Our target was a transcriptional regulator from Pseudomonadota, or possibly one domain of that protein.

Here is its sequence: MGIIKKETNVTPTFSEKPTPEEVKAARINAGLTQVQAAARFGYSLRNWQAKEDAGSNGRSLSIGEYELLLLMGNSHPTLVATHRVVTKLTNK

Its site combined helical surface with loops, and against it we had a nanobody of 122 residues, numbered straight along the chain, as was the target.

Here is the starting design: QVQLQESGGGLVQAGGSLRLSCAASGSIRSISVMGWYRQAPGKEREFVATIFSNENTYYADSVKGRFTISRDNAKNTVYLQMNSLKPEDTAVYYCAVRARVRGTSRPLQRYWGQGTQVTVSS

The predicted pose of the binder on its target:
């Protein structure tokens, strides 16, 4: 009964997919070229370019993909991403 | 609920400057992205500038170098400094934010202001 509830990830962070302009802005904020973004997200360059094109029949990024792009650019509204620490053992 | 109020529009001669402000108020938990858009008569609304929570910025090519977006997170306010204004910049300027209302896990929603008129005379 007295449990403090945190906000959870059971609902989308955003109410709707990003617009093509939002995708382009977020990619540039992340420091990625279109080629780099396509490769990172597993798309062909052509398919990535469609996600930045207003005439592309709603083929924008999913909400989850947009969240990852914002995390890569350190601009996600509620989360930060850090690399997992990997410690190499150098003992005798 | 989130409410946006723009101010700072007006009539200015070509080559002049204006500074727009947009204050977000209401029960705001967080604001992600803030930006400016504009719509000239008979045209579709177009992107002008955006500022991310880390204060990185992105501008439309038509305004780059002339306009500067900034934000004051303590006041939940976004600004647009417009220099070297041209008649082609004449439009209604709208601010927009993606924000989450306090008290729930609702998604961040996009909110729009009512707009402020900017008129640049030749």
């Amino acid at each position: 009964m007295g449990i403090i509830k945190k906000e959870t990830n059971v609902t989308p962070t955003f109410s709707e997919k990003p617009t093509p302009e939002e995708v382009k802005a977020a990619r540039i904020n992340a420091g990625l070229t279109q080629v780099q973004a396509a490769a990172r997200f597993g798309y062909s360059l052509r398919n990535w370019q469609a996600k930045e094109d207003a005439g592309s029949n709603g083929r924008s990024l999913s909400i989850g993909e947009y969240e990852l792009l914002l995390l890569m650019g350190n601009s996600h509204p509620t989360l930060v991403a850090t690399h997992r620490v990997v410690t190499k053992l150098t003992n005798k | 609920q989130v409410q946006l109020q723009e101010s700072g529009g007006g009539l200015v001669q070509a080559g002049g400057s204006l500074r727009l402000s947009c204050a977000a108020s209401g029960s705001i938990r967080s604001i992600s992205v803030m930006g400016w858009y504009r719509q000239a008569p008979g045209k579709e609304r177009e992107f002008v500038a955006t500022i991310f929570s880390n204060e990185n910025t992105y501008y439309a090519d038509s305004v780059k170098g002339r306009f500067t977006i900034s934000r004051d997170n303590a006041k939940n306010t976004v600004y647009l400094q417009m220099n070297s204004l041209k008649p082609e910049d004449t439009a209604v300027y709208y601010c927009a934010v993606r924000a989450r209302v306090r008290g729930t896990s609702r998604p961040l929603q996009r909110y729009w202001g009512q707009g402020t008129q900017v008129t640049v005379s030749s």

The nanobody's CDR2 lay across the target's helix around A25 and the loop from G73 to S75. CDR3 ran beside the target's T11 to S15 and reached the acidic E22, while CDR1 met the target's P77. A script chose the swaps, all of them in the binder. Every structure and every change in binding here was computed, not measured.

Trial 1 was R98L+L108W, both in CDR3. R98 had touched the target's F14 and formed a salt bridge with E22, while L108 had paired its backbone with the target's T13 and S15 and leaned on T13, F14 and P77. The prediction was that this was probably a neutral change, so the starting design stayed. L98 kept F14 but lost the salt bridge, and W108 kept the backbone pairing and also reached the target's T78. A loss and a gain may have cancelled.

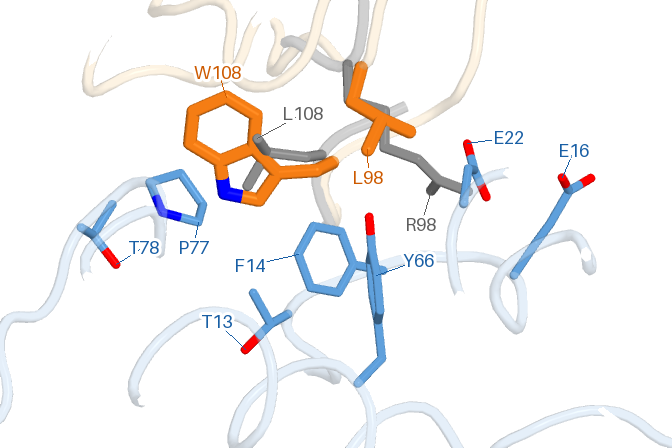
R98L+L108W near the target's F14, E22, P77 and T78, with old side chains in gray, new ones in orange and target residues in blue. Here and below, any dashes link polar atoms that lie close in one sampled model; the text follows the consensus of the predictions, so the two can differ.

Trial 2 was N54L, in CDR2. The asparagine had hydrogen-bonded to the backbone of the target's G73 and rested against N74. According to the prediction, the swap made the binder worse at holding the target. The complex could not be modelled reliably, but leucine is close to asparagine in size and has no polar group, so the missing hydrogen bond was a likely cause.

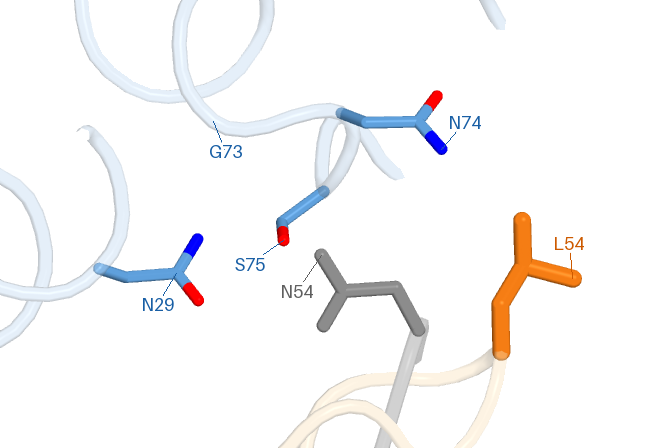
N54L beside the target's N29, G73, N74 and S75.

Trial 3 was P107G+L108T. In CDR3, P107 had lain against the target's P12, F14 and S15, next to L108 and its backbone pairing. These swaps weakened the predicted affinity, and the binder's placement became uncertain. Glycine loosens a loop that proline stiffens, and threonine offers less nonpolar surface than leucine, so either could have been responsible.

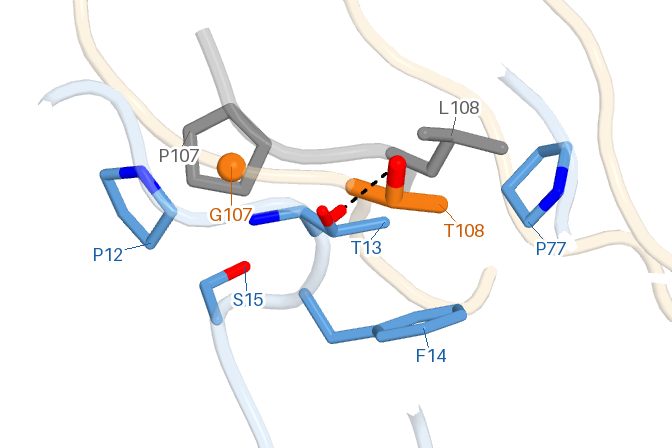
P107G+L108T along the target's P12 to S15 and P77.

Trial 4 was F52W+R110S. F52 in CDR2 had nestled among the target's A25, A26, N29, L70 and S75, and R110 in CDR3 had formed a salt bridge with E22. In the model, this variant behaved as a badly compromised binder, with no trustworthy arrangement on the target. Tryptophan may have been too big for that space, but a charge pair was removed at the same time.

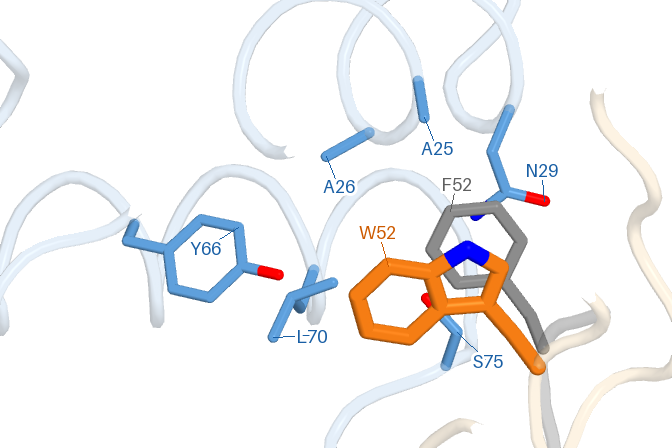
F52W near the target's A25, A26, N29 and L70, with the variant laid onto the earlier design's pose.

Trial 5 was Y58M, in CDR2, where the tyrosine had covered the target's K24, A25 and I28. The calculation flagged a possible loss of affinity. It left the binding position unsettled, but since this swap came alone, I inferred that a flexible methionine was a poor substitute for the broad, rigid tyrosine on that helix.

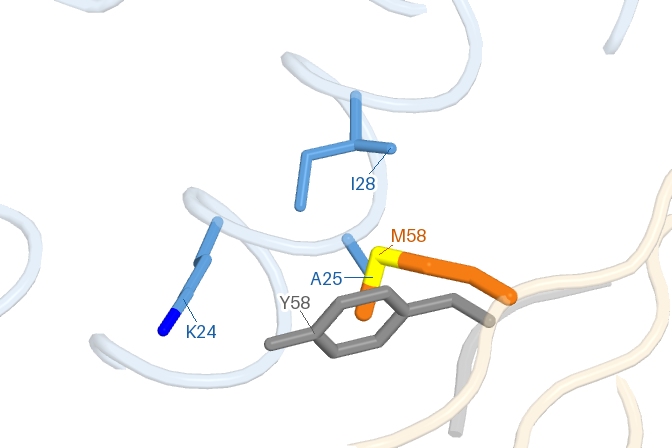
Y58M next to the target's K24, A25 and I28.

Trial 6 was R100F+R106G, both in CDR3. R100 had only grazed the target's T13 and T78, and R106 had made no lasting contact. Against the starting design, this variant was predicted to be much the stronger binder, and it became the best design so far.

F100 lay against the target's E67, H76 and P77, while G106 remained out of contact. The binder's S30 picked up the target's P77, and its V33 picked up L70. R98 traded the target's F14 for a hydrogen bond to the E16 backbone, and CDR3 let go of T11 and P12. An aromatic ring suits the flat faces of histidine and proline, which offered a plausible explanation, though glycine might also have helped the loop settle.

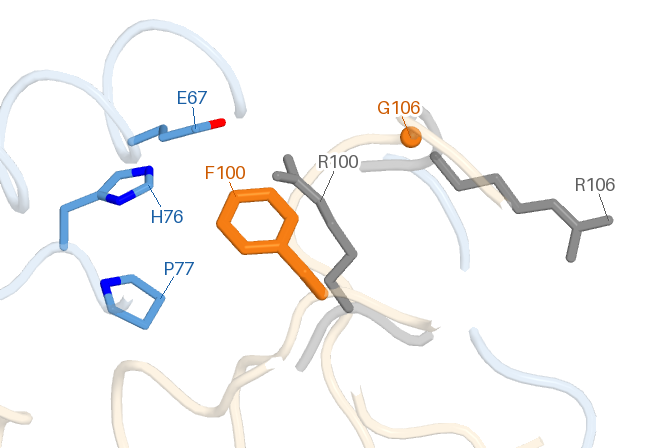
R100F+R106G with the target's E67, H76 and P77, the old binder laid onto the new pose.

Trial 7 was S53T+F100R. S53 in CDR2 had hydrogen-bonded to the backbone of the target's S75, and F100 had covered E67, H76 and P77. The result was probably a worse binder, by the computed ranking. T53 kept the hydrogen bond, but R100 found no stable partner, and the binder's S30 and V33 lost their contacts. That pointed toward the phenylalanine as important, although the accompanying swap kept this from being a clean test.

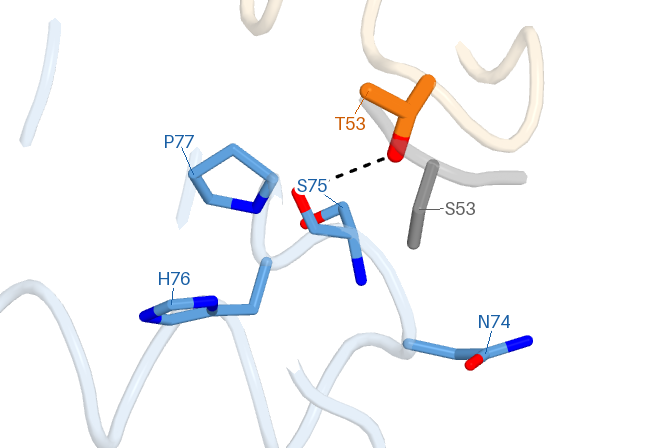
S53T beside the target's N74, S75, H76 and P77.

Trial 8 was F52G+R98Q. F52 had filled the space around the target's A25 and L70, and R98 by then engaged the E16 backbone, E22 and Y66. According to the prediction, the pair left the binder far worse at holding the target. No dependable complex emerged. Removing a ring from the middle of the interface and neutralizing a salt bridge could each have been costly.

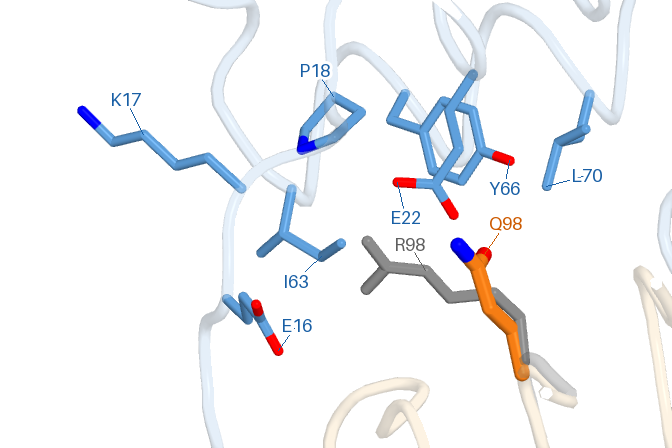
R98Q near the target's E16, E22 and Y66, with the variant laid onto the earlier design's pose.

Trial 9 was S32D+F52Y. S32 in CDR1 had touched the target's P77 and hydrogen-bonded to the S75 backbone, while F52 sat in its usual place between A25 and L70. Predicted affinity fell with these swaps. The binder moved on the target, D32 kept only P77, Y52 kept only S75, and the binder's S53 lost its hydrogen bond. Aspartate may have been ill suited to a backbone carbonyl, or the tyrosine hydroxyl may have crowded a largely nonpolar space.

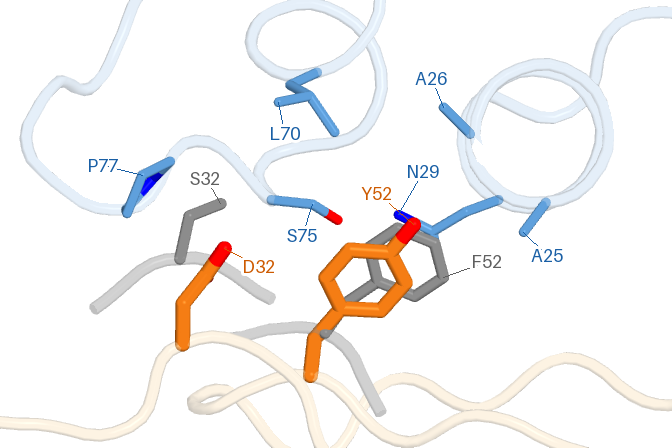
S32D+F52Y among the target's A25, A26, N29, L70, S75 and P77.

Trial 10 was S30I+I31V, in CDR1. S30 had rested on the target's P77, which I31 only brushed. This variant behaved as a poorer binder in the prediction. Neither new residue held a contact, and the binder's V33 lost the target's L70 while F100 exchanged E67 for T78. Perhaps reshaping CDR1 disturbed its neighbors.

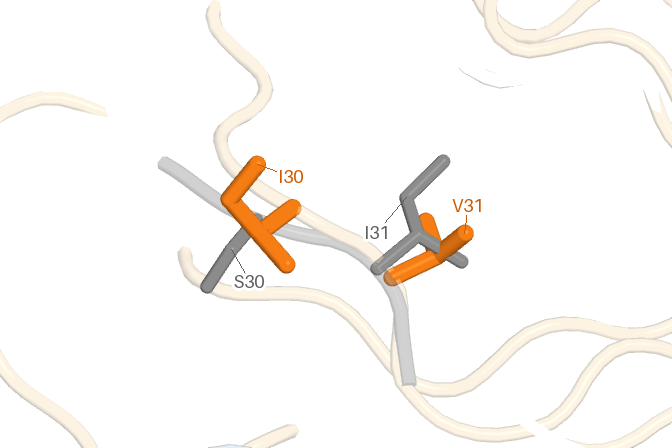
S30I+I31V, with the old binder laid onto the new pose and no target residue close enough to be drawn.

Trial 11 was I31L+S53T. I31 had been at the fringe of the target's P77, and S53 had made its hydrogen bond to the S75 backbone. The calculation indicated a possible gain in affinity, and both swaps were carried forward. L31 still hardly reached the target, while T53 kept the bond and also pressed against S75. Threonine retains the hydroxyl and adds a methyl, which may have tightened the fit, though leucine could have contributed through the shape of CDR1.

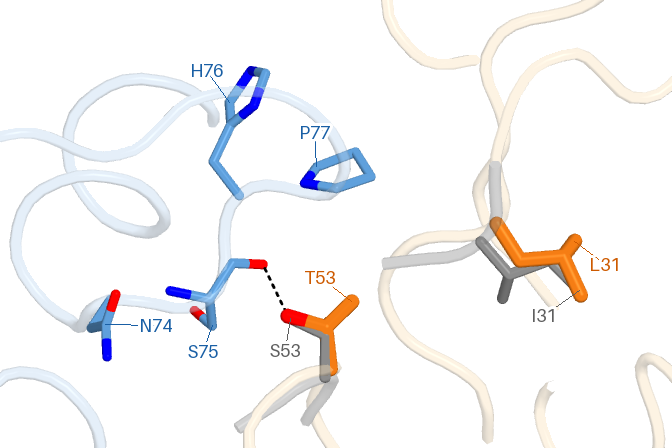
I31L+S53T near the target's N74, S75, H76 and P77.

Trial 12 was Y58D+R98Y. Y58 had lain over the target's K24, A25 and I28, and R98 had engaged E16, E22 and Y66. Compared with the best design so far, this was expected to be much the weaker binder, and the model could not place it with confidence. Aspartate offers little to a nonpolar patch and tyrosine cannot form a salt bridge, so both swaps were suspect.

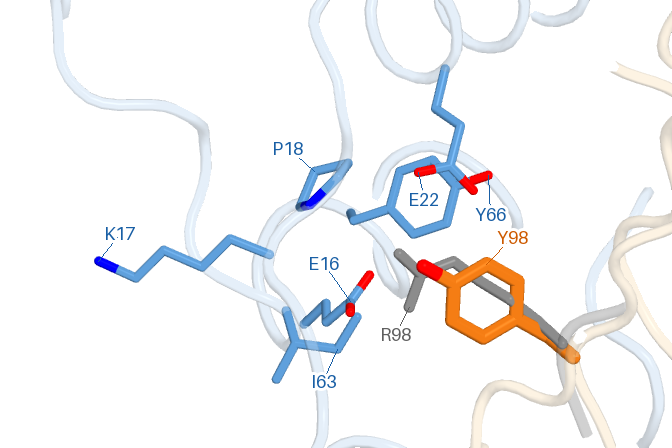
R98Y near the target's E16, E22 and Y66, with the variant laid onto the earlier design's pose.

Trial 13 was Y58H+L108I. Y58 had spanned the target's K24, A25 and I28, whereas L108 by then only skimmed S15, I63, L70 and P77. The prediction marked this as probably a worse binder. H58 reached only A25, while I108 gained contact with the target's I63 and E67, including a hydrogen bond from its backbone to E67. Those gains may not have made up for the smaller ring's poorer coverage.

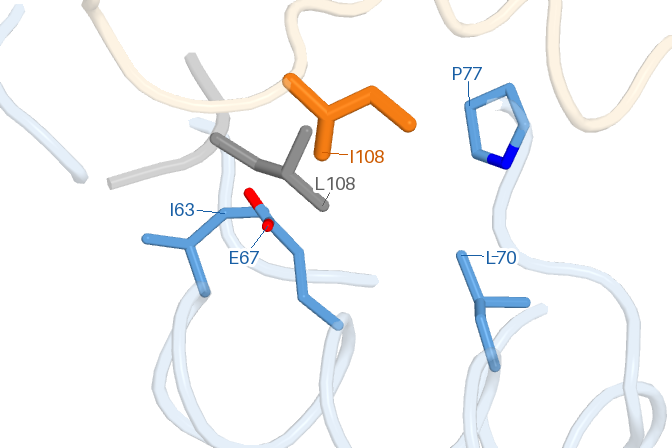
L108I among the target's I63, E67, L70 and P77.

Trial 14 was R98W alone. The arginine had bonded to the backbone of the target's E16, paired with E22 and leaned on Y66. According to the prediction, tryptophan made the binder less able to hold the target. W98 touched F14 and E16 and hydrogen-bonded to E22, but the binder was displaced, and its V33, T53 and N54 each lost contact with a partner. Bulk may have mattered as well as charge, since leucine here had been tolerated alongside L108W in the starting design.

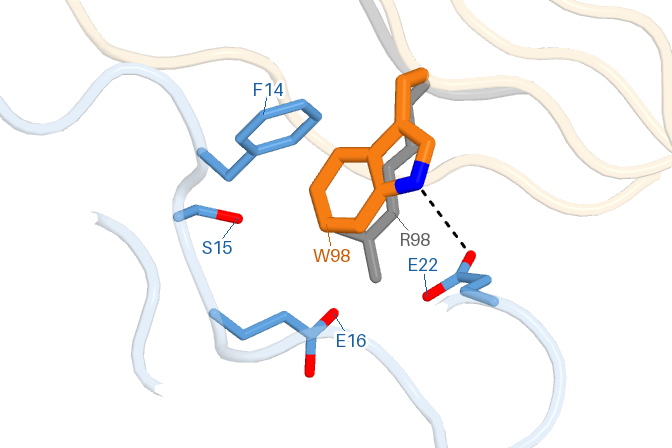
R98W with the target's F14, S15, E16 and E22, the old binder laid onto the new pose.

Trial 15 was Y58Q+L108H, again replacing the ring over the target's K24, A25 and I28 and the loosely engaged CDR3 leucine. Together they sharply weakened the predicted affinity. The binder changed position, and Q58 held A25 and I28 but not K24. H108 paired its backbone with the target's T13 and S15 and touched F14 and P77. These contacts did not readily explain so large a drop.

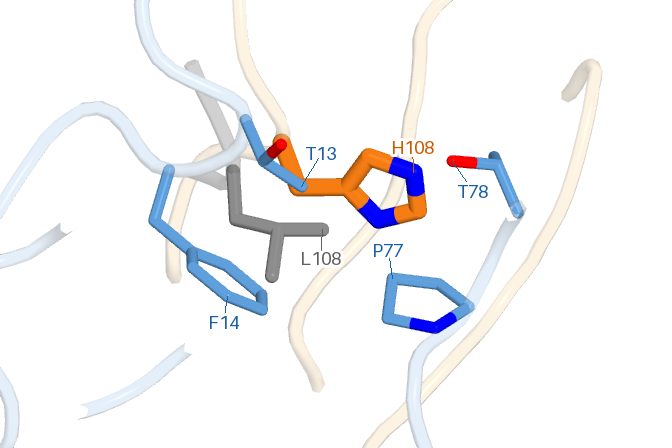
L108H with the target's T13, F14, P77 and T78, the old binder laid onto the new pose.

Trial 16 was S32A, in CDR1, where the serine at this stage simply rested against the target's P77. In the model, the variant behaved as an improved binder, and it became the best design so far. A32 kept that contact, and the binder's P107 gained one with the target's S15. A small nonpolar side chain probably suited the proline ring better than a hydroxyl with no partner on the target.

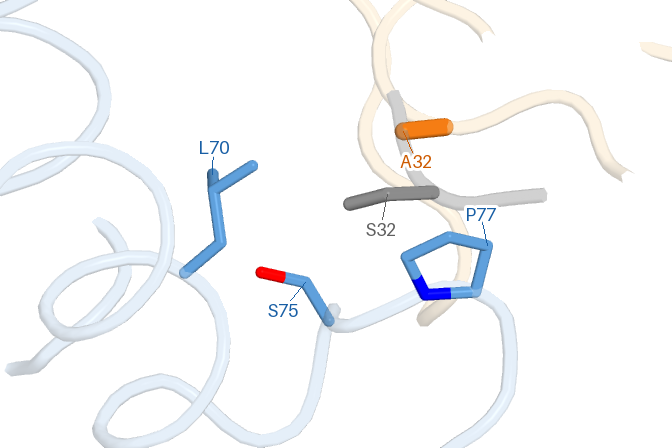
S32A near the target's L70, S75 and P77.

Trial 17 was N54I+L108F. N54 had hydrogen-bonded to the target's N29 and the G73 backbone, and the backbone of L108 had bonded to S15. The calculation flagged a large possible loss of affinity. I54 merely touched the target's N74, F108 lay against E67, L70 and P77, and the binder's T53 lost P77. Nonpolar contacts had replaced hydrogen bonds at both positions, apparently a poor trade, in keeping with N54L.

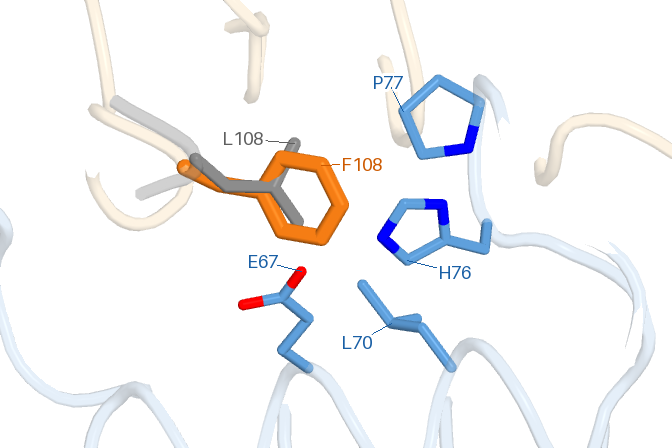
L108F with the target's E67, L70, H76 and P77, the old binder laid onto the new pose.

Trial 18 was T53H+F100H. T53 had hydrogen-bonded to the target's S75 backbone and touched S75 and P77, while F100 had covered E67, H76 and P77. Next to the best design so far, this was probably the weaker binder, according to the model. H53 stayed in contact but lost the hydrogen bond, and H100 bonded to E67 but gave up H76 and P77. Either loss might have outweighed the new bond.

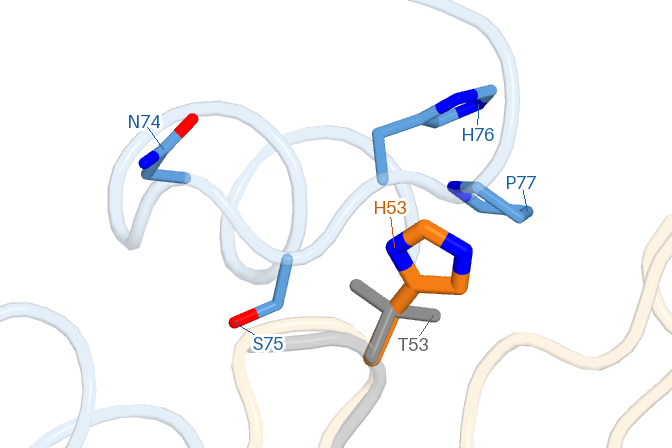
T53H beside the target's N74, S75, H76 and P77.

Trial 19 was A32Y, replacing the alanine that sat against the target's P77. The prediction was that this probably made a worse binder. Y32 kept P77 and added a hydrogen bond to its backbone, but the binder's S30, V33 and T53 lost their packing against the target's P77, L70 and S75, respectively. The large ring likely pushed its neighbors away.

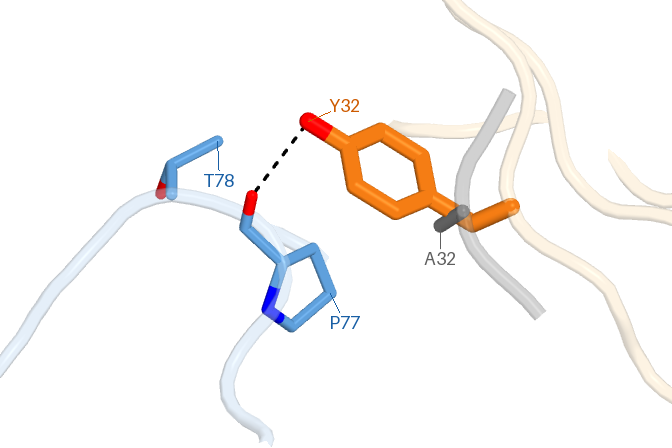
A32Y with the target's P77 and T78, the old binder laid onto the new pose.

The best design overall was therefore the one from trial 16, carrying I31L+S32A+S53T+R100F+R106G. It was predicted to bind far better than the starting design, and its interface was modelled with confidence.

Here is its sequence: QVQLQESGGGLVQAGGSLRLSCAASGSIRSLAVMGWYRQAPGKEREFVATIFTNENTYYADSVKGRFTISRDNAKNTVYLQMNSLKPEDTAVYYCAVRAFVRGTSGPLQRYWGQGTQVTVSS

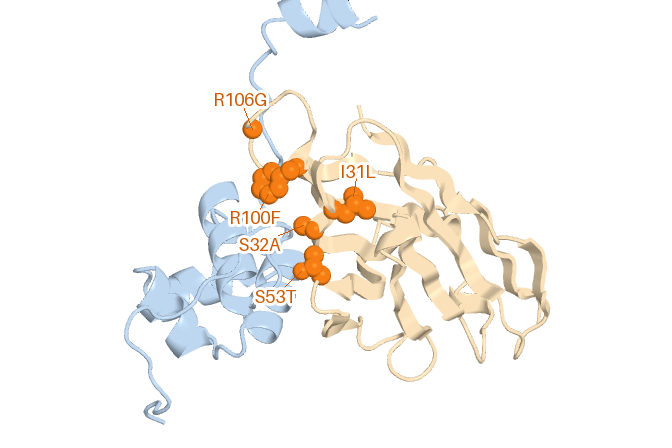
The whole final complex, with the target in pale blue, the binder in pale orange and the side chains that differ from the start as orange spheres.

So what did this target want? Around its P77, the predictions favored a close, mostly nonpolar fit: phenylalanine at binder position 100, also covering the target's E67 and H76, and a small alanine at 32. On the helix around the target's A25, they favored keeping the binder's F52 and Y58. Along the target's G73 to S75, they favored compact hydrogen-bonding residues, threonine at 53 and asparagine at 54. Facing the target's acidic E16 and E22, the preferred design kept arginines at 98 and 110, with P107 and L108 beside the target's S15.

The predictions argued most directly against tyrosine at binder position 32, leucine at 54, methionine at 58 and tryptophan at 98, each tested alone. Replacing F52, or putting arginine or histidine at 100, also fared poorly, though always with another swap. Above all, they favored side chains that fitted without disturbing their neighbors, since a new contact often came at the price of others.